Scientist: The target is the ferric uptake regulator of Tenacibaculum, a Fur family transcriptional regulator.

Target sequence: MRNTVSLQAIKSYVIDKNGAVSAVELVEYFKNRFNKTTIYRVLARLEEQGEVHSVIGKDANTYYATCHSTCSKESHNDNHVHRQCKKCGELSCVEIEMRAPTSNDFIIEETKILLIGVCKNCQ

Starting minibinder: SAAERRALEARIRELTREANALRERANEEFASNLDFQLSVLRELMAARRIDADDVEEARENIGDVRRAIDQ

All structures and outcomes here are computed predictions, untested by experiment.

In the first round, is the binder predicted to attach better after E29Q and E57D?

Colleague: Yes, it is predicted to attach far better, and this variant becomes the parent sequence, the one further mutations build on. On binder helix 2, E29 only rests against target K31, while Q29 adds hydrogen bonds to the K31 backbone and to target N32. On helix 3, E57 hydrogen-bonds to target T4 and S6. The shorter D57 gives up the bond to T4 but holds S6 by both side chain and backbone. The mutations arrive together, so neither can take the credit alone.

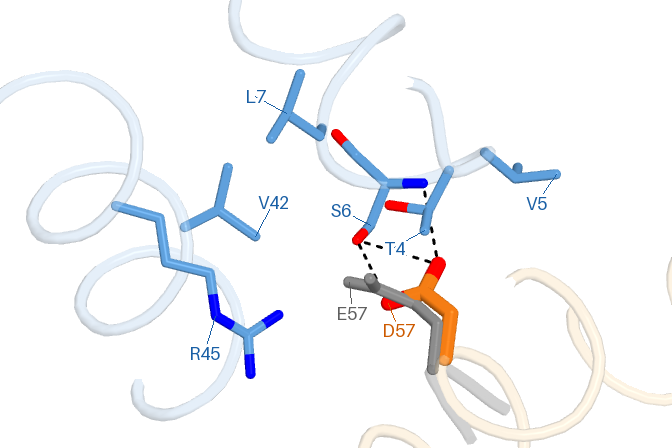
E57D beside target T4, V5 and S6, with the old side chain gray, the new one orange and target residues blue. Throughout, dashed lines are the polar contacts of just the one model drawn; the text goes by what most predictions agree on, which may be fewer bonds.

Scientist: Is the F36M variant's predicted binding stronger or weaker?

Colleague: Much weaker. F36, on binder helix 2, lies against target V5, R33 and F34, and with methionine no reliable bound arrangement emerges. Methionine is hydrophobic too, so this patch probably needs the broad, rigid face of the ring.

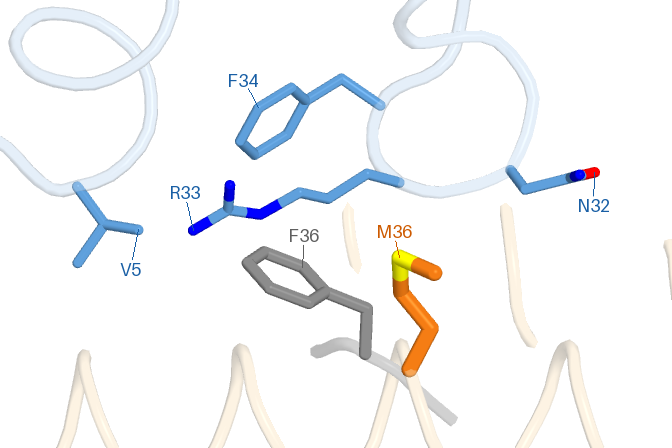
F36M with target V5, N32, R33 and F34.

Scientist: Do D54T and D57S together cost us any binding?

Colleague: Yes, a large loss is predicted. In the parent sequence, these helix 3 aspartates hydrogen-bond to the target backbone, D54 at V5 and D57 at S6. The variant cannot be placed with confidence. Small, neutral hydroxyl groups may be poor substitutes for carboxylates here, though either mutation could be responsible.

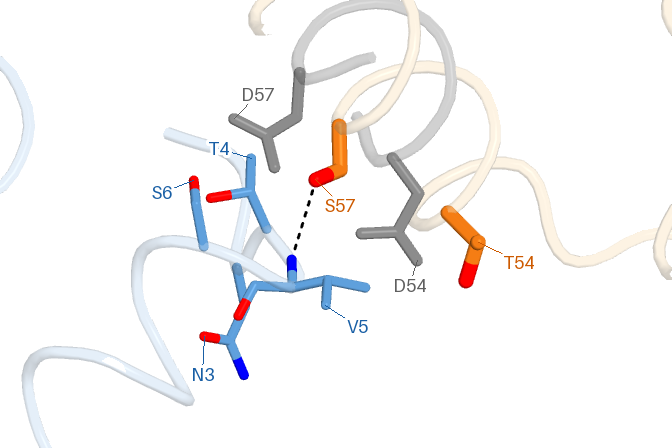
D54T and D57S with target N3, T4, V5 and S6.

Scientist: With Q29E and D54H, does the binder attach better than before?

Colleague: No, it is expected to attach about as before, so the parent sequence stays. Back as glutamate, binder residue 29 loses its hydrogen bonds and only grazes target K31. H54 trades the backbone bond at target V5 for one at N3, and leans on T4. Both changes may be mild, or one may offset the other.

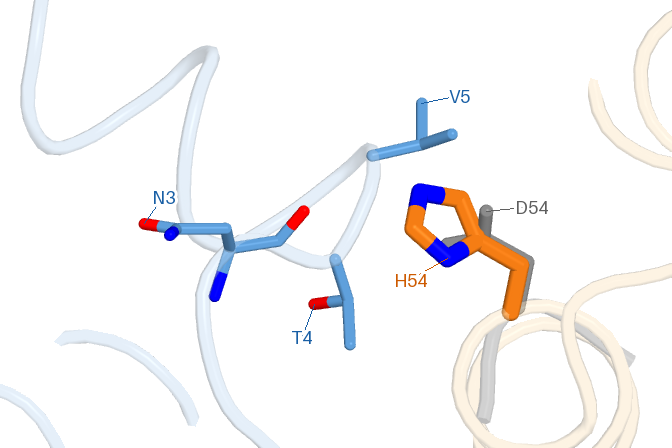
D54H with target N3, T4 and V5.

Scientist: Which word fits binding with D57L, stronger or weaker?

Colleague: Weaker, by a wide predicted margin. Leucine branches like aspartate, but its side chain cannot make the hydrogen bonds to target S6, and no convincing complex forms. That suggests polar chemistry matters more than shape here.

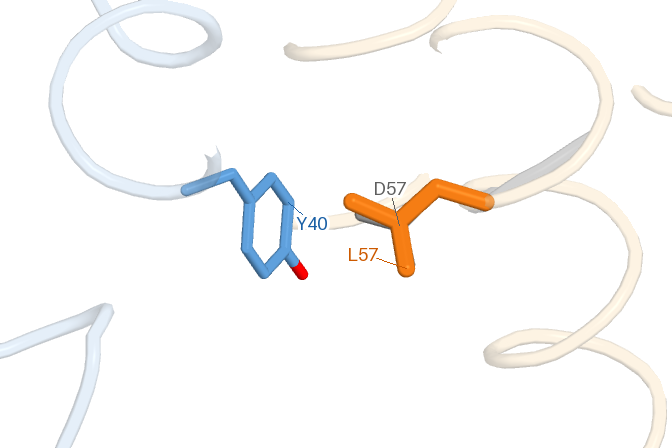
D57L near target Y40, with the old binder laid onto the new pose.

Scientist: Does D57G cost us anything?

Colleague: Yes, modelled binding falls sharply. Glycine leaves no side chain to meet target T4 and S6, and the binder's position becomes uncertain. Its flexibility may also loosen helix 3.

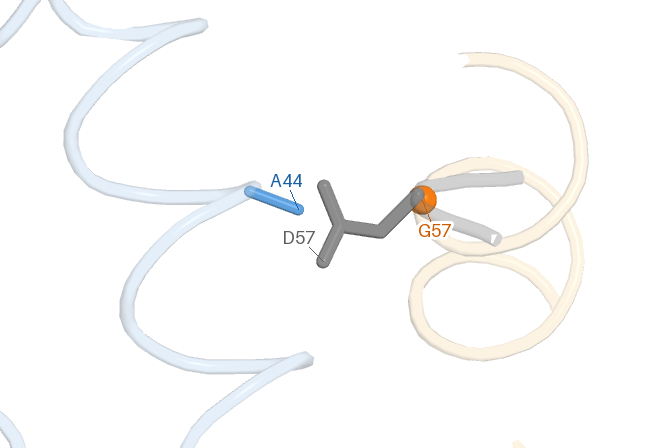
D57G near target A44, with the old binder superimposed on the new pose.

Scientist: Does N61A help the binder attach?

Colleague: No, it is predicted to attach far less well. N61, on binder helix 3, touches target T38 and hydrogen-bonds to R41. Alanine suits a helix, yet gives no dependable pose, so the missing amide is the likely problem.

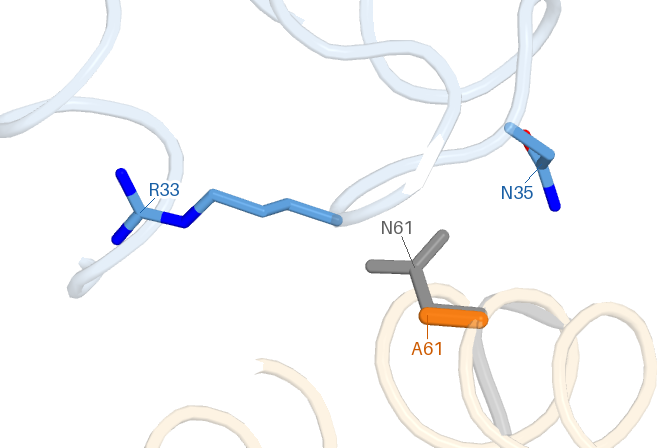
N61A near target R33 and N35, with the old binder laid onto the new pose.

Scientist: Is binding stronger or weaker with D64H?

Colleague: Far weaker in the prediction. Binder D64, further along helix 3, touches target T37, hydrogen-bonds to the backbone and side chain of T38, and forms a salt bridge with R41. Histidine is bulkier and lacks the negative charge, which plausibly explains why the binder has no clear seat on the target.

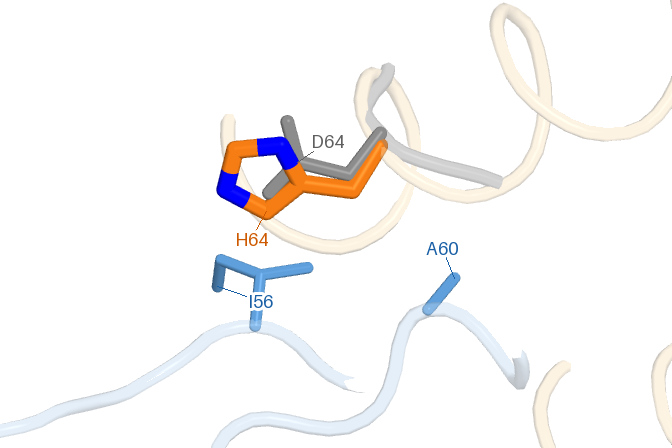
D64H near target I56 and A60, with the old binder overlaid on the new pose.

Scientist: Is there a price for N33L with D64Y?

Colleague: Yes, a steep one in predicted binding, with no trustworthy pose. N33, on binder helix 2, sits against target R33 and F34 and shares a backbone-to-backbone hydrogen bond with N32. Leucine could in principle keep that bond, but tyrosine cannot replace D64's salt bridge. Losing the aspartate may be enough, so leucine's own effect is unknown.

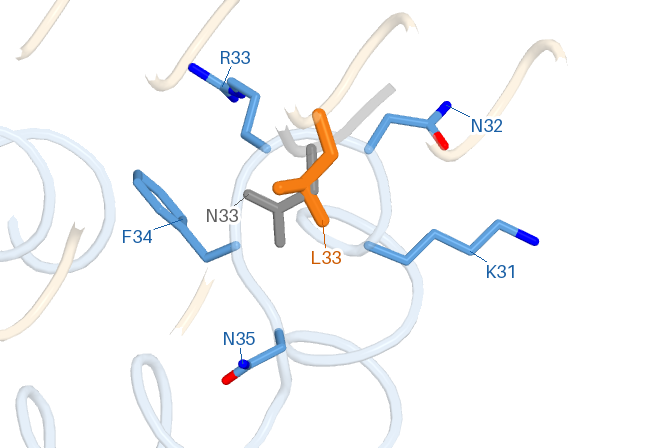
N33L with target K31 through N35.

Scientist: After D54W, does the binder attach better?

Colleague: No, computed attachment is much poorer. D54 hydrogen-bonds to the backbone of target V5, while the tryptophan variant finds no settled position. Histidine is tolerated here alongside Q29E, so lost charge seems an incomplete explanation. The larger ring may simply not fit.

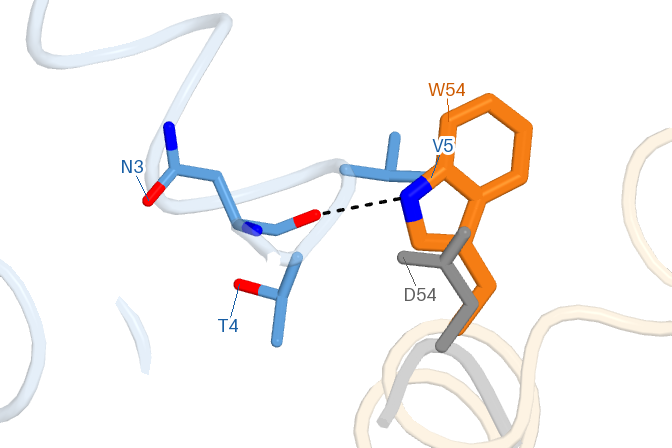
D54W with target N3, T4 and V5.

Scientist: Stronger or weaker for N33F plus D64K?

Colleague: Predicted binding is much weaker, and the complex is poorly defined. Lysine puts a positive charge where binder D64 pairs with target R41, which probably repels it. Phenylalanine adds bulk where binder N33 meets target R33 and F34, but its share cannot be separated.

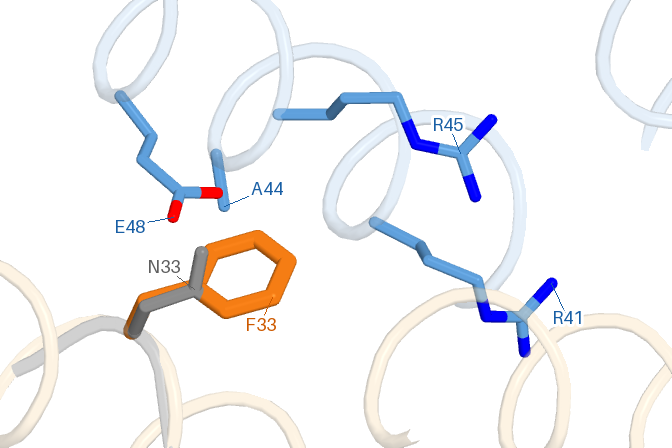
N33F near target R41, A44, R45 and E48, with the old binder laid onto the new pose.

Scientist: Do we give up any binding with E56F and E60H?

Colleague: Yes, the expected loss is large. On binder helix 3, E56 touches target M1, and E60 forms salt bridges with target R41 and R45. The variant has no reliable placement. Removing the acid that faces two arginines is a plausible cause, though E56F may contribute.

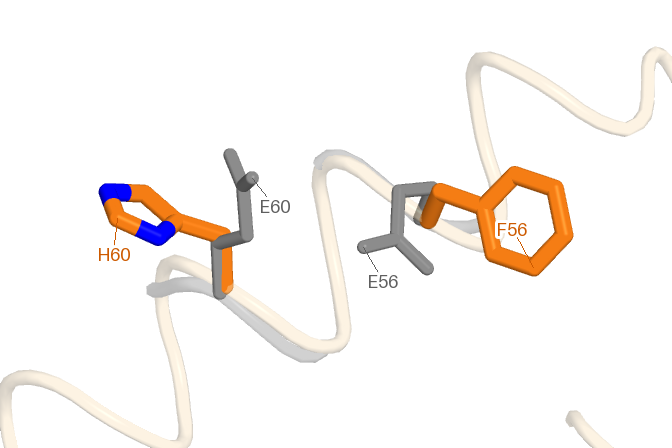
E56F and E60H, with the old binder laid onto the new pose and no target residue close enough to draw.

Scientist: Does the binder attach better with Q29S and E56F?

Colleague: No, it is modelled as attaching far less well, with no clear binding mode. Serine may be too short for Q29's bonds to target K31 and N32, and phenylalanine may fit badly by target M1. E56F appears in both of these losing pairs, which is suspicious, but neither isolates it.

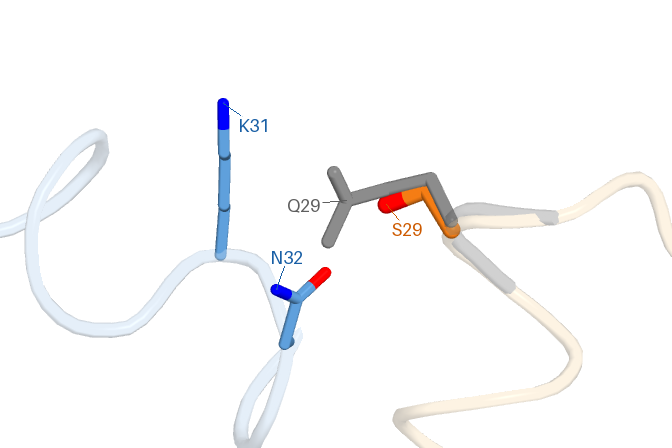
Q29S with target K31 and N32.

Scientist: Does N33Q make binding stronger or weaker?

Colleague: Stronger, the prediction says, and N33Q joins E29Q and E57D in the parent sequence. Binder N33 hydrogen-bonds only through its backbone, to target N32. Q33 still lies against target R33 and F34, but bonds to the backbones of K31, F34 and N35 and to the N35 side chain. The extra methylene apparently lets the amide reach into this target loop. Elsewhere, binder D53 gains a bond to the backbone of target M1, while Q29 loses its bonds to target K31 and N32.

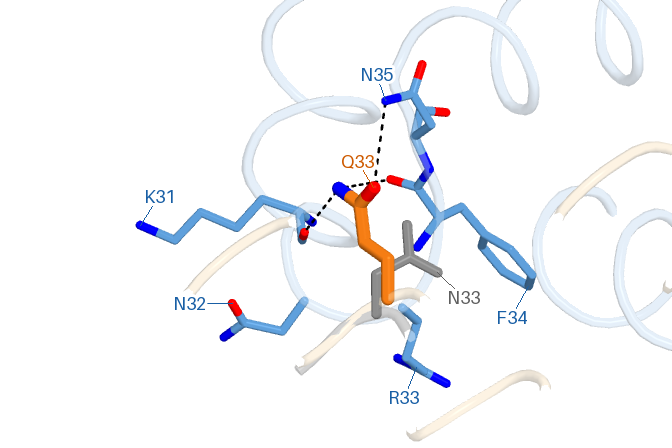
N33Q with target K31 through N35.

Scientist: Does D57H cost this new parent sequence anything?

Colleague: Yes, much of the predicted binding is lost. D57's hold on target T4 and S6 gives way to an uncertain pose. Histidine can hydrogen-bond, so polarity alone seems insufficient here.

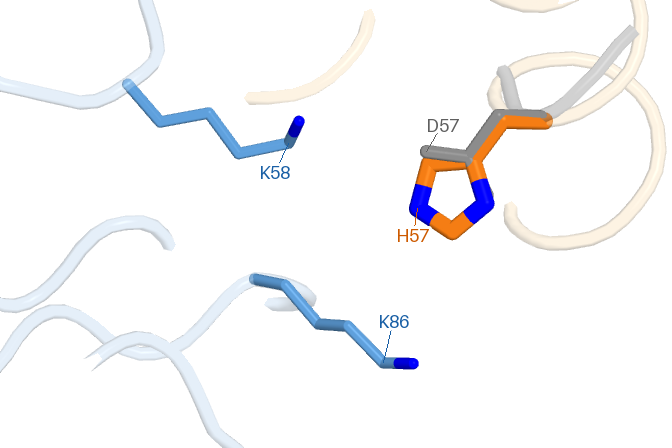
D57H near target K58 and K86, with the old binder superimposed on the new pose.

Scientist: Is attachment any better after F36W and D64H?

Colleague: No, it is predicted to be far worse, without a credible complex. Tryptophan might crowd target V5, R33 and F34, where binder F36 fits. But D64H, which removes the carboxylate facing target T38 and R41, is very damaging alone, so this round says little about tryptophan.

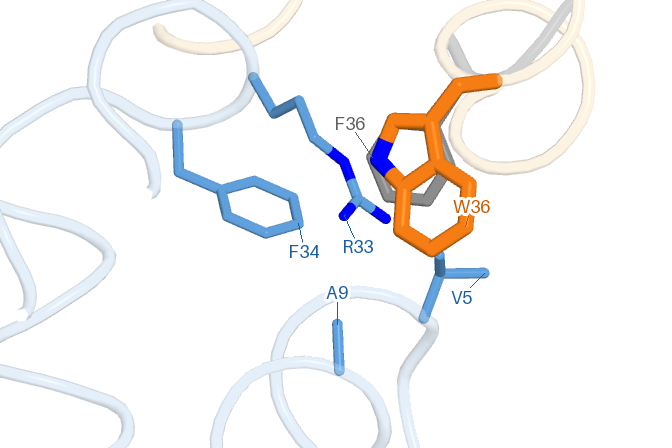
F36W with target V5, A9, R33 and F34, with the old binder laid onto the new pose.

Scientist: And D57E, stronger or weaker?

Colleague: Neither; predicted binding is about equal, and the parent sequence keeps D57. Glutamate preserves the bonds to target S6, adds others to T4 and the V5 backbone, and touches M1. Those extra contacts bring no clear gain, which suggests the shared carboxylate is what counts.

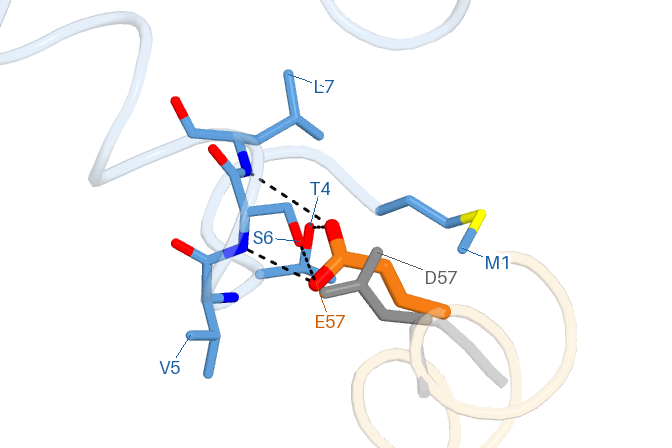
D57E with target M1, T4, V5, S6 and L7.

Scientist: Which design comes out best overall?

Colleague: The one carrying E29Q, N33Q and E57D. It has a confidently modelled interface and is predicted to bind far better than the start.

Its sequence is: SAAERRALEARIRELTREANALRERANEQFASQLDFQLSVLRELMAARRIDADDVEDARENIGDVRRAIDQ

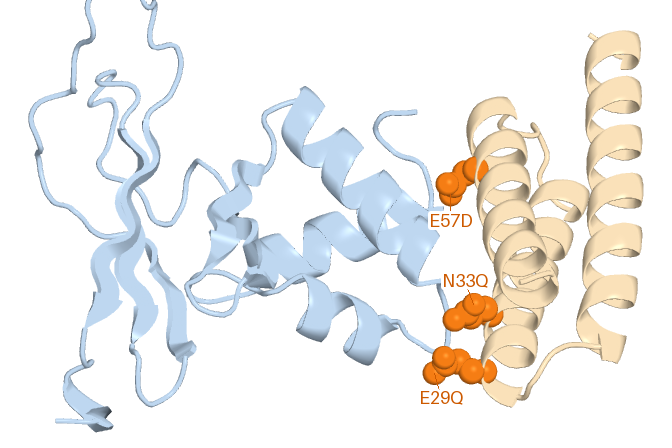
The whole final complex, with the target pale blue, the binder pale orange and side chains that differ from the start as orange spheres.

Scientist: What does this target want from a binder?

Colleague: The predictions favor an acidic, hydrogen-bonding face on binder helix 3: aspartate or glutamate at 57 for target T4 and S6, asparagine at 61 for target R41, and aspartate at 64 for target T38 and R41. Keeping E60 opposite target R41 and R45 also looks sensible, though that evidence comes from a paired mutation. On helix 2, they favor phenylalanine at 36 against target V5, R33 and F34, and glutamine at 33 to reach the backbone of the target's K31 to N35 loop. Glutamine fits at 29, but its own contribution is unresolved.

They disfavor leucine, glycine or histidine at binder position 57, alanine at 61, losing the acid at 64, methionine at 36 and tryptophan at 54. Every variant that swaps a polar interface residue for a hydrophobic one is predicted to bind far worse.